Researcher: The target is a LuxR family transcriptional regulator from Paracoccaceae: MPQHGVDDFLDTLSQIGRSGDATAADRVWQLTTAFFEHHGFDKLIYLDAQPGALTMLTTLPAAWIGHYQDNAYARIDPFFSQCCTSFRPVSTGVAYADRHKGLTAAQRTLICEASEFGIHAGFSSTLRLPGAFGVAGWNIGSSLSGAEVDALRADREDALRLAARHVHDMLICVQGACGAQALSPRETECLVLLAQGQRTKDIARTLGLSPAAVELYLRNARNKLGAATREQAIAIGFARGLLSPV

The starting minibinder is: SFSLSVPYDPEKDTFEEIIDTMVKALKKANPGLTKEDQEELRKELKELSGGSKDKLILALVKVLFDNFGIFR

The two are predicted to dock like this:
Amino acid sequence: MPQHGVDDFLDTLSQIGRSGDATAADRVWQLTTAFFEHHGFDKLIYLDAQPGALTMLTTLPAAWIGHYQDNAYARIDPFFSQCCTSFRPVSTGVAYADRHKGLTAAQRTLICEASEFGIHAGFSSTLRLPGAFGVAGWNIGSSLSGAEVDALRADREDALRLAARHVHDMLICVQGACGAQALSPRETECLVLLAQGQRTKDIARTLGLSPAAVELYLRNARNKLGAATREQAIAIGFARGLLSPV
Amino acid sequence: SFSLSVPYDPEKDTFEEIIDTMVKALKKANPGLTKEDQEELRKELKELSGGSKDKLILALVKVLFDNFGIFR
Repeated sequence: MPQHGVDDFLDTLSQIGRSGDATAADRVWQLTTAFFEHHGFDKLIYLDAQPGALTMLTTLPAAWIGHYQDNAYARIDPFFSQCCTSFRPVSTGVAYADRHKGLTAAQRTLICEASEFGIHAGFSSTLRLPGAFGVAGWNIGSSLSGAEVDALRADREDALRLAARHVHDMLICVQGACGAQALSPRETECLVLLAQGQRTKDIARTLGLSPAAVELYLRNARNKLGAATREQAIAIGFARGLLSPV
Repeated sequence: SFSLSVPYDPEKDTFEEIIDTMVKALKKANPGLTKEDQEELRKELKELSGGSKDKLILALVKVLFDNFGIFR
């Protein structure tokens, strides 16, 4: 199959997204873990962190997460740091430790300990480099050997990275569409016009509403999105796919 | 499997205001955090960000990775 079943996966992903189902985010994750495990990648980390919201999803063992925490490993994790510097995939895990120059003894210990929890080999897929407006990406890892992962990557890395990108986009969509943060049509209209630079009185005129009603819709939209300001509500609304340009 | 609402304005809010928002969000996620815990988290966020407002979101990610089990 060209794309290694990615077309069928994307079709199923799209079907979940169109369902409007309150369980859509869980179903997306379940579909995703099954798809990646079928391709040999059972050790997943997904991160989407931006002003307003942060989401982390993982298949990593709870015992490893606890150990990682007890040793403050996020401060020294060489793969986490390297993934944050480039959109190019970084090879991760003990299988690739000797390919990375400058690893400290502590970093080599971290890598070896992770392998005891089945985290042997994998690669990154960065979706947004760290900055004021967020960070997002994947670590797509495996309990398989380095040689087995090398063969899988040579054959399907690009297809897997494409799938991971679409999972990210769908999680944003379904969290906005199915969450308790659903905007009313009027709230959406008010935020879109505000994003276009209209003042409250102009929005009121455009929509045939009182200025007081516009202020209420904007306040309710801000609260539903968990935003501290109207400008942040606009940013969150577009980032989550809740708003469309006119 | 973890989600956190952290509403701040990266352009208008100051470094200290963003940290205050982050610590409040962490307290909401784990109401058992003591005042001493919150001060330690604030110190970690400052240290990991190097005092840079642009690096605070990555600092928060690192704090959450190192404390994952207590927030979910």

Modeller: All structures and outcomes here are computed predictions, with no binding measurements behind them.

Researcher: The first binder mutant is Ser1→Met/Glu11→Tyr. Ser1 grazes target Met56 and Leu57, and Glu11 rests on target Phe133. What happens?

Modeller: Predicted affinity increases, so this becomes the parent. Met1 reaches target Ala25, Thr55, Leu57 and Gln175, while Tyr11 stays on Phe133. Both probably bury more nonpolar surface, though their contributions can't be separated.

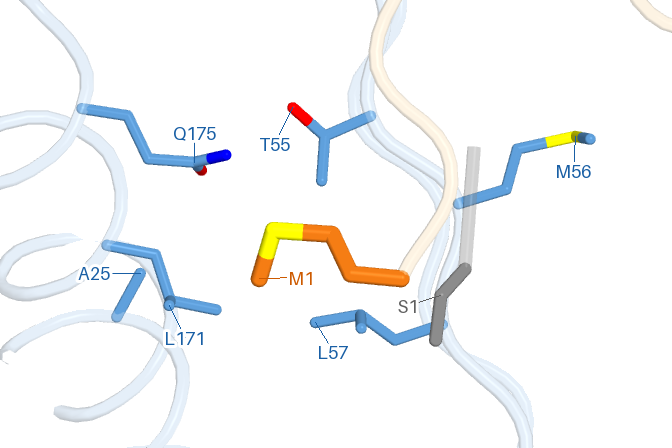
Ser1→Met beside target Ala25, Thr55, Leu57 and Gln175, with the old side chain gray, the new one orange and target residues blue. Each close-up shows one of several predicted models, with close polar atoms joined by dashes; the text counts only contacts that most of the models share.

Researcher: And Leu58→Met, in the binder's third helix? The leucine sits against target Phe80, Cys84 and Pro130.

Modeller: Computed binding goes up, and the mutation is kept. Methionine retains those neighbours and adds target Val135. Its longer, flexible chain seems to fit this hydrophobic patch more fully.

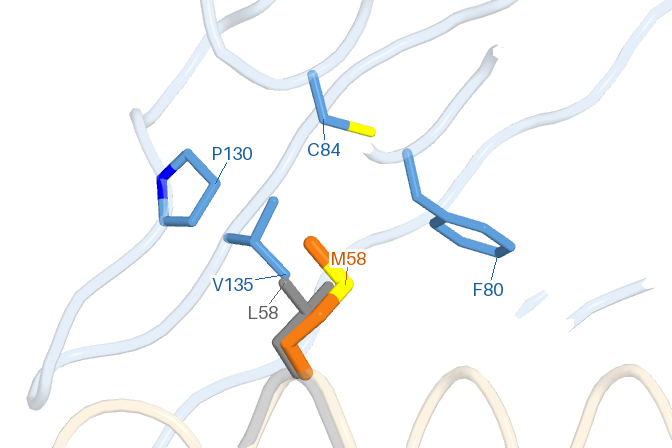
Leu58→Met among target Phe80, Cys84, Pro130 and Val135.

Researcher: What about Ser5→Lys/Tyr8→Leu? Ser5 brushes target Gly52. Tyr8 lies on target Pro51, its backbone hydrogen-bonded to target Gln232.

Modeller: The pair is predicted to be tolerated, without a gain, so the parent stays. Lys5 only skims the target and Leu8 keeps both contacts, suggesting that the ring is dispensable.

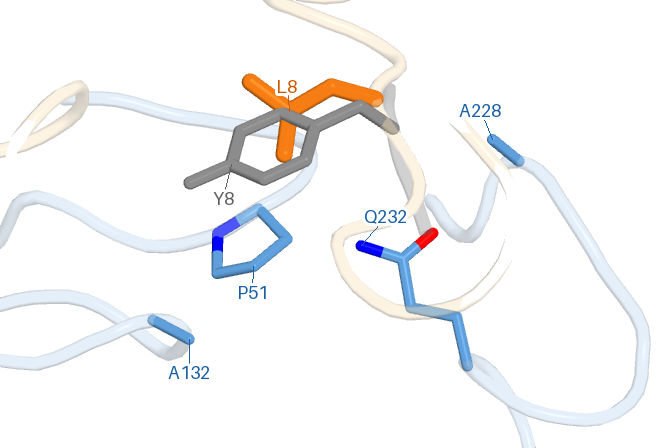
Tyr8→Leu near target Pro51 and Gln232.

Researcher: Next is Ser3→Leu/Ile57→Thr/Asp66→Ile. Ser3 hydrogen-bonds to target Gln175, and Ile57 contacts target Ala49, Gln50 and Gly134. Asp66 nestles against target Ala72 and Ala74, hydrogen-bonding to the backbone of Tyr73 and Ala74.

Modeller: The modelled interaction gets much weaker. Leu3 trades its hydrogen bond for contact with target Thr55, Thr57 loses Gln50, and Ile66 has no polar side chain to bond with that backbone. Any of these could contribute.

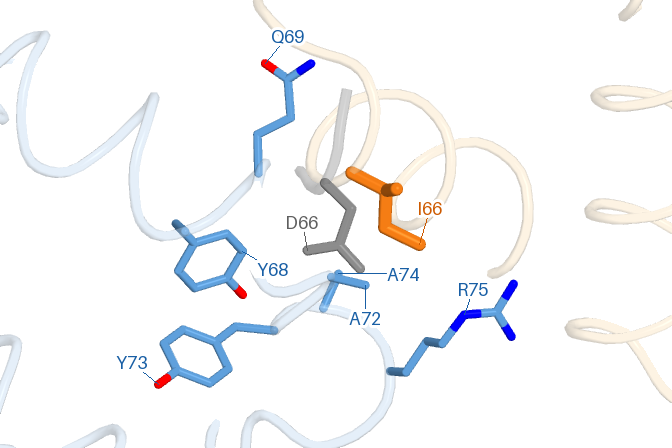
Asp66→Ile beside target Ala72, Tyr73, Ala74 and Arg75.

Researcher: How about Phe2→Leu/Pro10→Trp/Asp66→Val? Phe2 covers target Leu54 and pairs its backbone with target Met56. Pro10 touches target Pro51 and Phe133, and Asp66 holds the target's backbone.

Modeller: Predicted affinity decreases sharply. Leu2 keeps only the backbone pairing, Trp10 finds no lasting partner, and Val66 merely touches Ala74. Losses at three sites probably add up.

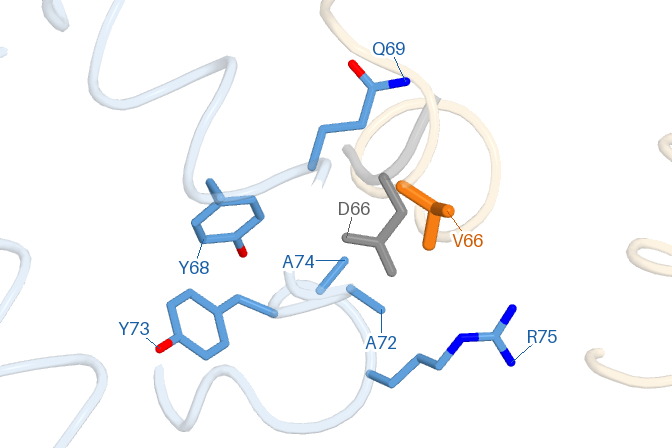
Asp66→Val near target Ala72, Tyr73 and Ala74.

Researcher: Then Pro7→Arg/Tyr11→Glu/Asp66→Glu? Pro7 skims target Gly52 and Gly226, Tyr11 leans on target Phe133, and Asp66 bonds to target Tyr73 and Ala74.

Modeller: Computed binding is about level, and the parent stays. The binder docks differently, with Arg7 hydrogen-bonding to target Thr55, Gln175 and the Leu54 backbone. That may offset Glu11 leaving the target and Glu66 losing the backbone bonds.

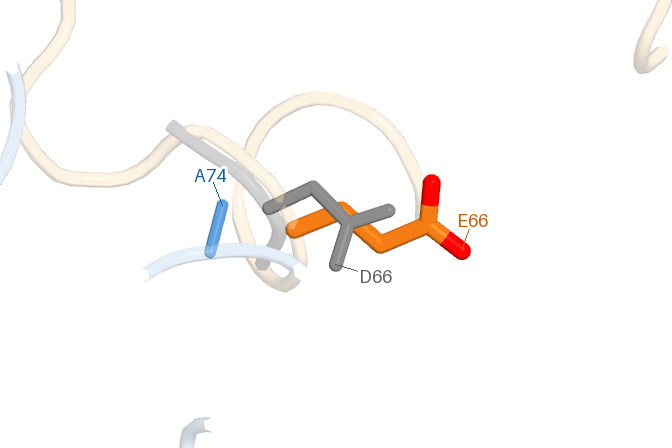
Asp66→Glu near target Ala74, with the old binder overlaid on the new pose.

Researcher: What does Ser3→Ala do alone? The serine hydrogen-bonds to target Gln175.

Modeller: Predicted affinity is essentially unchanged, so it isn't adopted. Ala3 makes only glancing contacts, which implies that the hydrogen bond adds little.

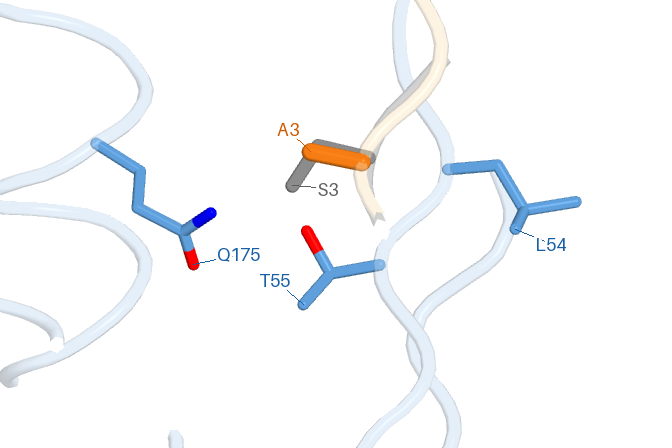
Ser3→Ala beside target Leu54, Thr55 and Gln175.

Researcher: And Asp66→Glu alone, where the aspartate bonds to the backbone of target Tyr73 and Ala74?

Modeller: The modelled interaction gets weaker. Glu66 gains a salt bridge with target Arg75 but loses both backbone bonds. The charge is the same, so the extra methylene probably carries the carboxylate past its best position.

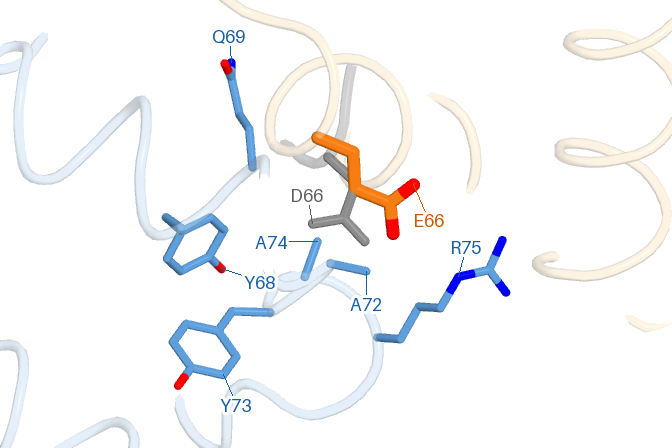
Asp66→Glu beside target Tyr73, Ala74 and Arg75.

Researcher: Consider Met1→Ser/Leu64→Val/Asp66→Gln. Met1 touches target Ala25 and Leu57, Leu64 spans target Leu54 and Met56, and Asp66 has its usual backbone bonds.

Modeller: This mutant is less likely to bind, by the model. Ser1 hardly reaches the target, and Val64 loses Met56. Gln66 bonds to the backbone of target Gln69 and Tyr73 but misses Ala74. Thinner hydrophobic packing and altered bonding may both matter.

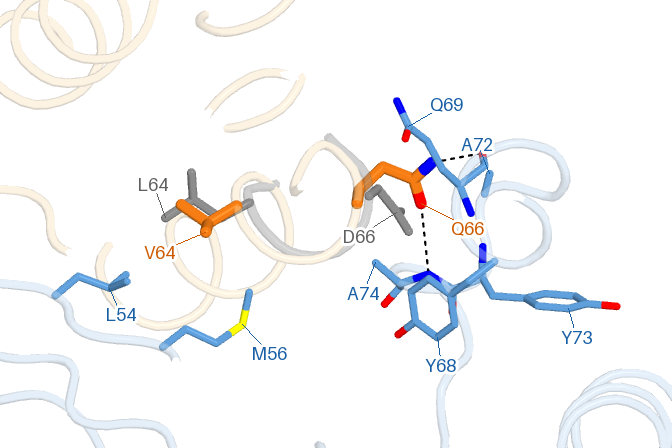
Asp66→Gln and Leu64→Val with target Leu54, Met56, Gln69, Tyr73 and Ala74.

Researcher: What about Phe2→Ile/Arg72→Trp? Phe2 contacts target Leu54 and Met56, while Arg72, the binder's last residue, has no steady partner.

Modeller: Computed binding goes down steeply. Ile2 keeps only its backbone pairing. Trp72 lodges among target residues including Phe79, Cys83, His100 and Ile111, but the binder shifts, and its Lys62 leaves target Ala74 and Phe80. The new contacts may come at the expense of the helix's fit.

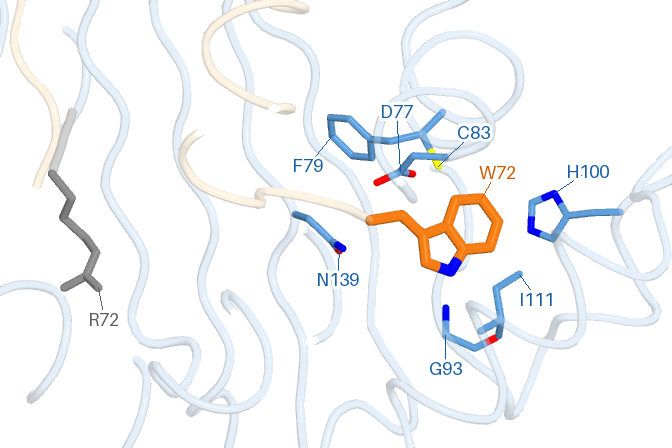
Arg72→Trp near target Phe79, Cys83, His100 and Ile111, with the old binder overlaid on the new pose.

Researcher: And Tyr8→Arg/Asn67→Phe? Tyr8 contacts target Pro51 and Gln232, and Asn67 grazes target Gln69.

Modeller: The pair is predicted to be severely damaging. The binder has no reliable placement, so contacts can't explain the result or single out either mutation.

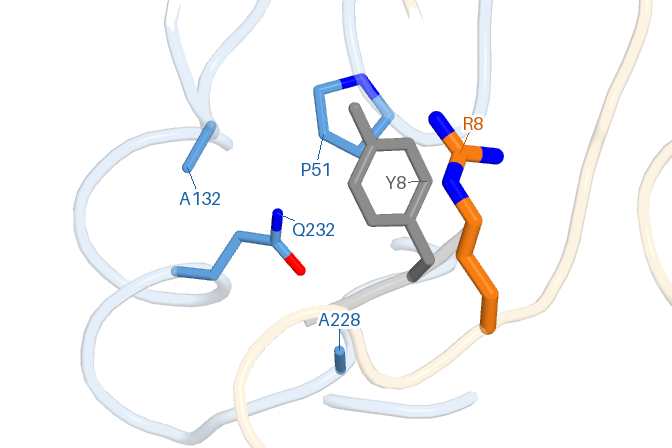
Tyr8→Arg with target Pro51 and Gln232.

Researcher: Next comes Phe2→Ile/Ser5→Thr/Ile70→Leu. Phe2 lies on target Leu54 and pairs with Met56, Ser5 brushes target Gly52, and Ile70 has no lasting contact.

Modeller: Predicted affinity increases, making this the parent. Ile2 keeps the pairing and now packs against Met56, while Thr5 and Leu70 gain no contacts. Beta-branched isoleucine and threonine favor strands and may steady the binder's first strand, though no mutation is isolated. It also suggests that Ile2 alone doesn't explain the drop seen with Trp72.

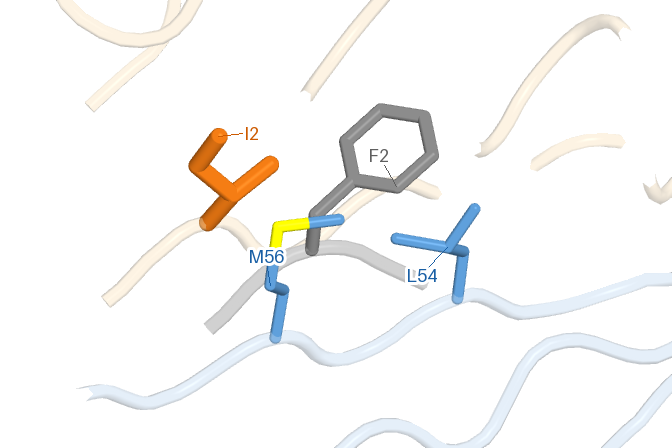
Phe2→Ile beside target Leu54 and Met56.

Researcher: What of Phe71→Ile? Phe71 makes no steady contact with the target.

Modeller: Computed binding goes down. Ile71 makes none either, but backbone hydrogen bonds to target Gln69 disappear from binder Phe68 and Gly69, and one appears at Phe65. Phe71 may help shape the end of the helix.

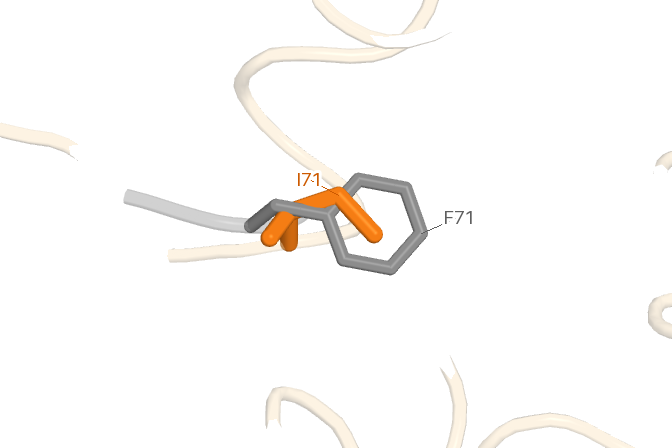
Phe71→Ile, with the old binder overlaid on the new pose and no target residue close enough to draw.

Researcher: How does Asp66→Glu fare in this parent? The aspartate still bonds to target Tyr73 and Ala74.

Modeller: Predicted affinity decreases again. The Arg75 salt bridge once more replaces the backbone bonds, apparently a poor exchange.

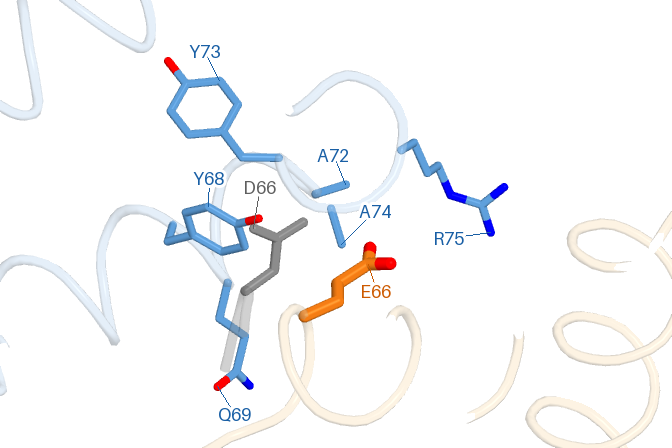
Asp66→Glu near target Ala72, Tyr73, Ala74 and Arg75.

Researcher: And Pro7→Lys/Phe65→Lys/Phe71→Ile? Pro7 skims target Gly52, Phe65 sits among target Met56, Tyr68 and Phe80, and Phe71 has no regular partner.

Modeller: This mutant is far less likely to bind, by the model. It docks differently, with Lys7 barely engaged, Lys65 retaining only Phe80, and Ile71 meeting target Leu47 and Cys83. A charge in the hydrophobic patch is a plausible cause, although Ile71 is also unfavorable alone.

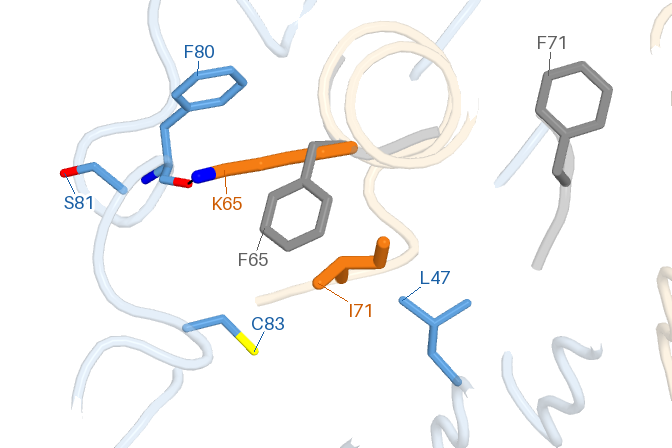
Phe65→Lys and Phe71→Ile near target Leu47, Phe80 and Cys83, with the old binder overlaid on the new pose.

Researcher: What about Pro7→Lys/Asp66→Glu, from the same light touch on target Gly52 and bonds to target Tyr73 and Ala74?

Modeller: The modelled interaction gets weaker. The binder shifts, and its Ile2 pairs with target Thr58 instead of Met56. Glu66 loses the backbone bonds, and Lys7 forms nothing like the hydrogen bonds of Arg7 that might compensate.

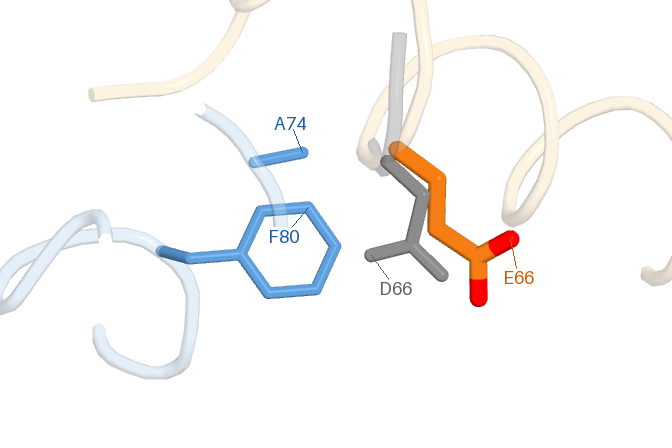
Asp66→Glu near target Ala74 and Phe80, with the old binder overlaid on the new pose.

Researcher: Which design comes out best?

Modeller: The one carrying Ser1→Met/Phe2→Ile/Ser5→Thr/Glu11→Tyr/Leu58→Met/Ile70→Leu. Its interface is confidently modelled, and its predicted affinity is far above the start's: MISLTVPYDPYKDTFEEIIDTMVKALKKANPGLTKEDQEELRKELKELSGGSKDKLIMALVKVLFDNFGLFR

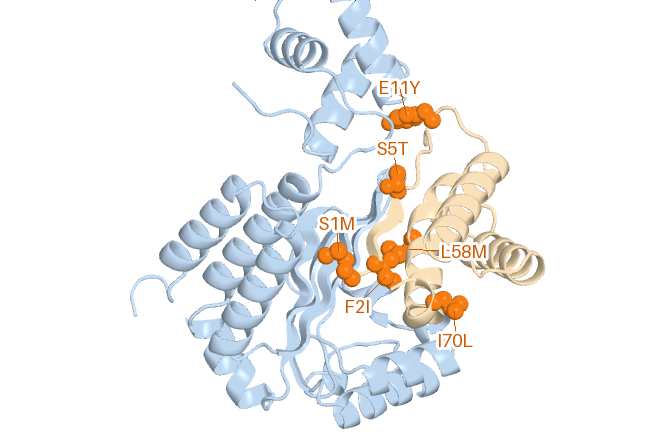
The final complex, with the target pale blue, the binder pale orange and side chains that differ from the start as orange spheres.

Researcher: So what does this target want from a binder?

Modeller: The predictions favor a strand and a helix working together. Binder residues 2, 4 and 6 pair backbones with target Met56, Leu54 and Gly52. Nearby, nonpolar or aromatic side chains at 1, 8, 10 and 11 cover target Leu57, Pro51 and Phe133.

The binder's third helix supplies a hydrophobic face of Ile57, Met58, Leu60, Val61, Leu64, Phe65 and Phe68, much of it against target Leu54, Met56 and Phe80. Methionine is preferred to leucine at 58. Position 66 favors aspartate, short enough to bond with the backbone of target Tyr73 and Ala74, while binder Glu44 and Glu47 pair with target Arg75.

Binder positions 3 and 5 look permissive. The predictions argue against lengthening Asp66 or swapping Phe71 for isoleucine. Less directly, they discourage a hydrophobic residue at 66, smaller or charged residues on the hydrophobic face, and bulky additions near the tail that may displace the helix.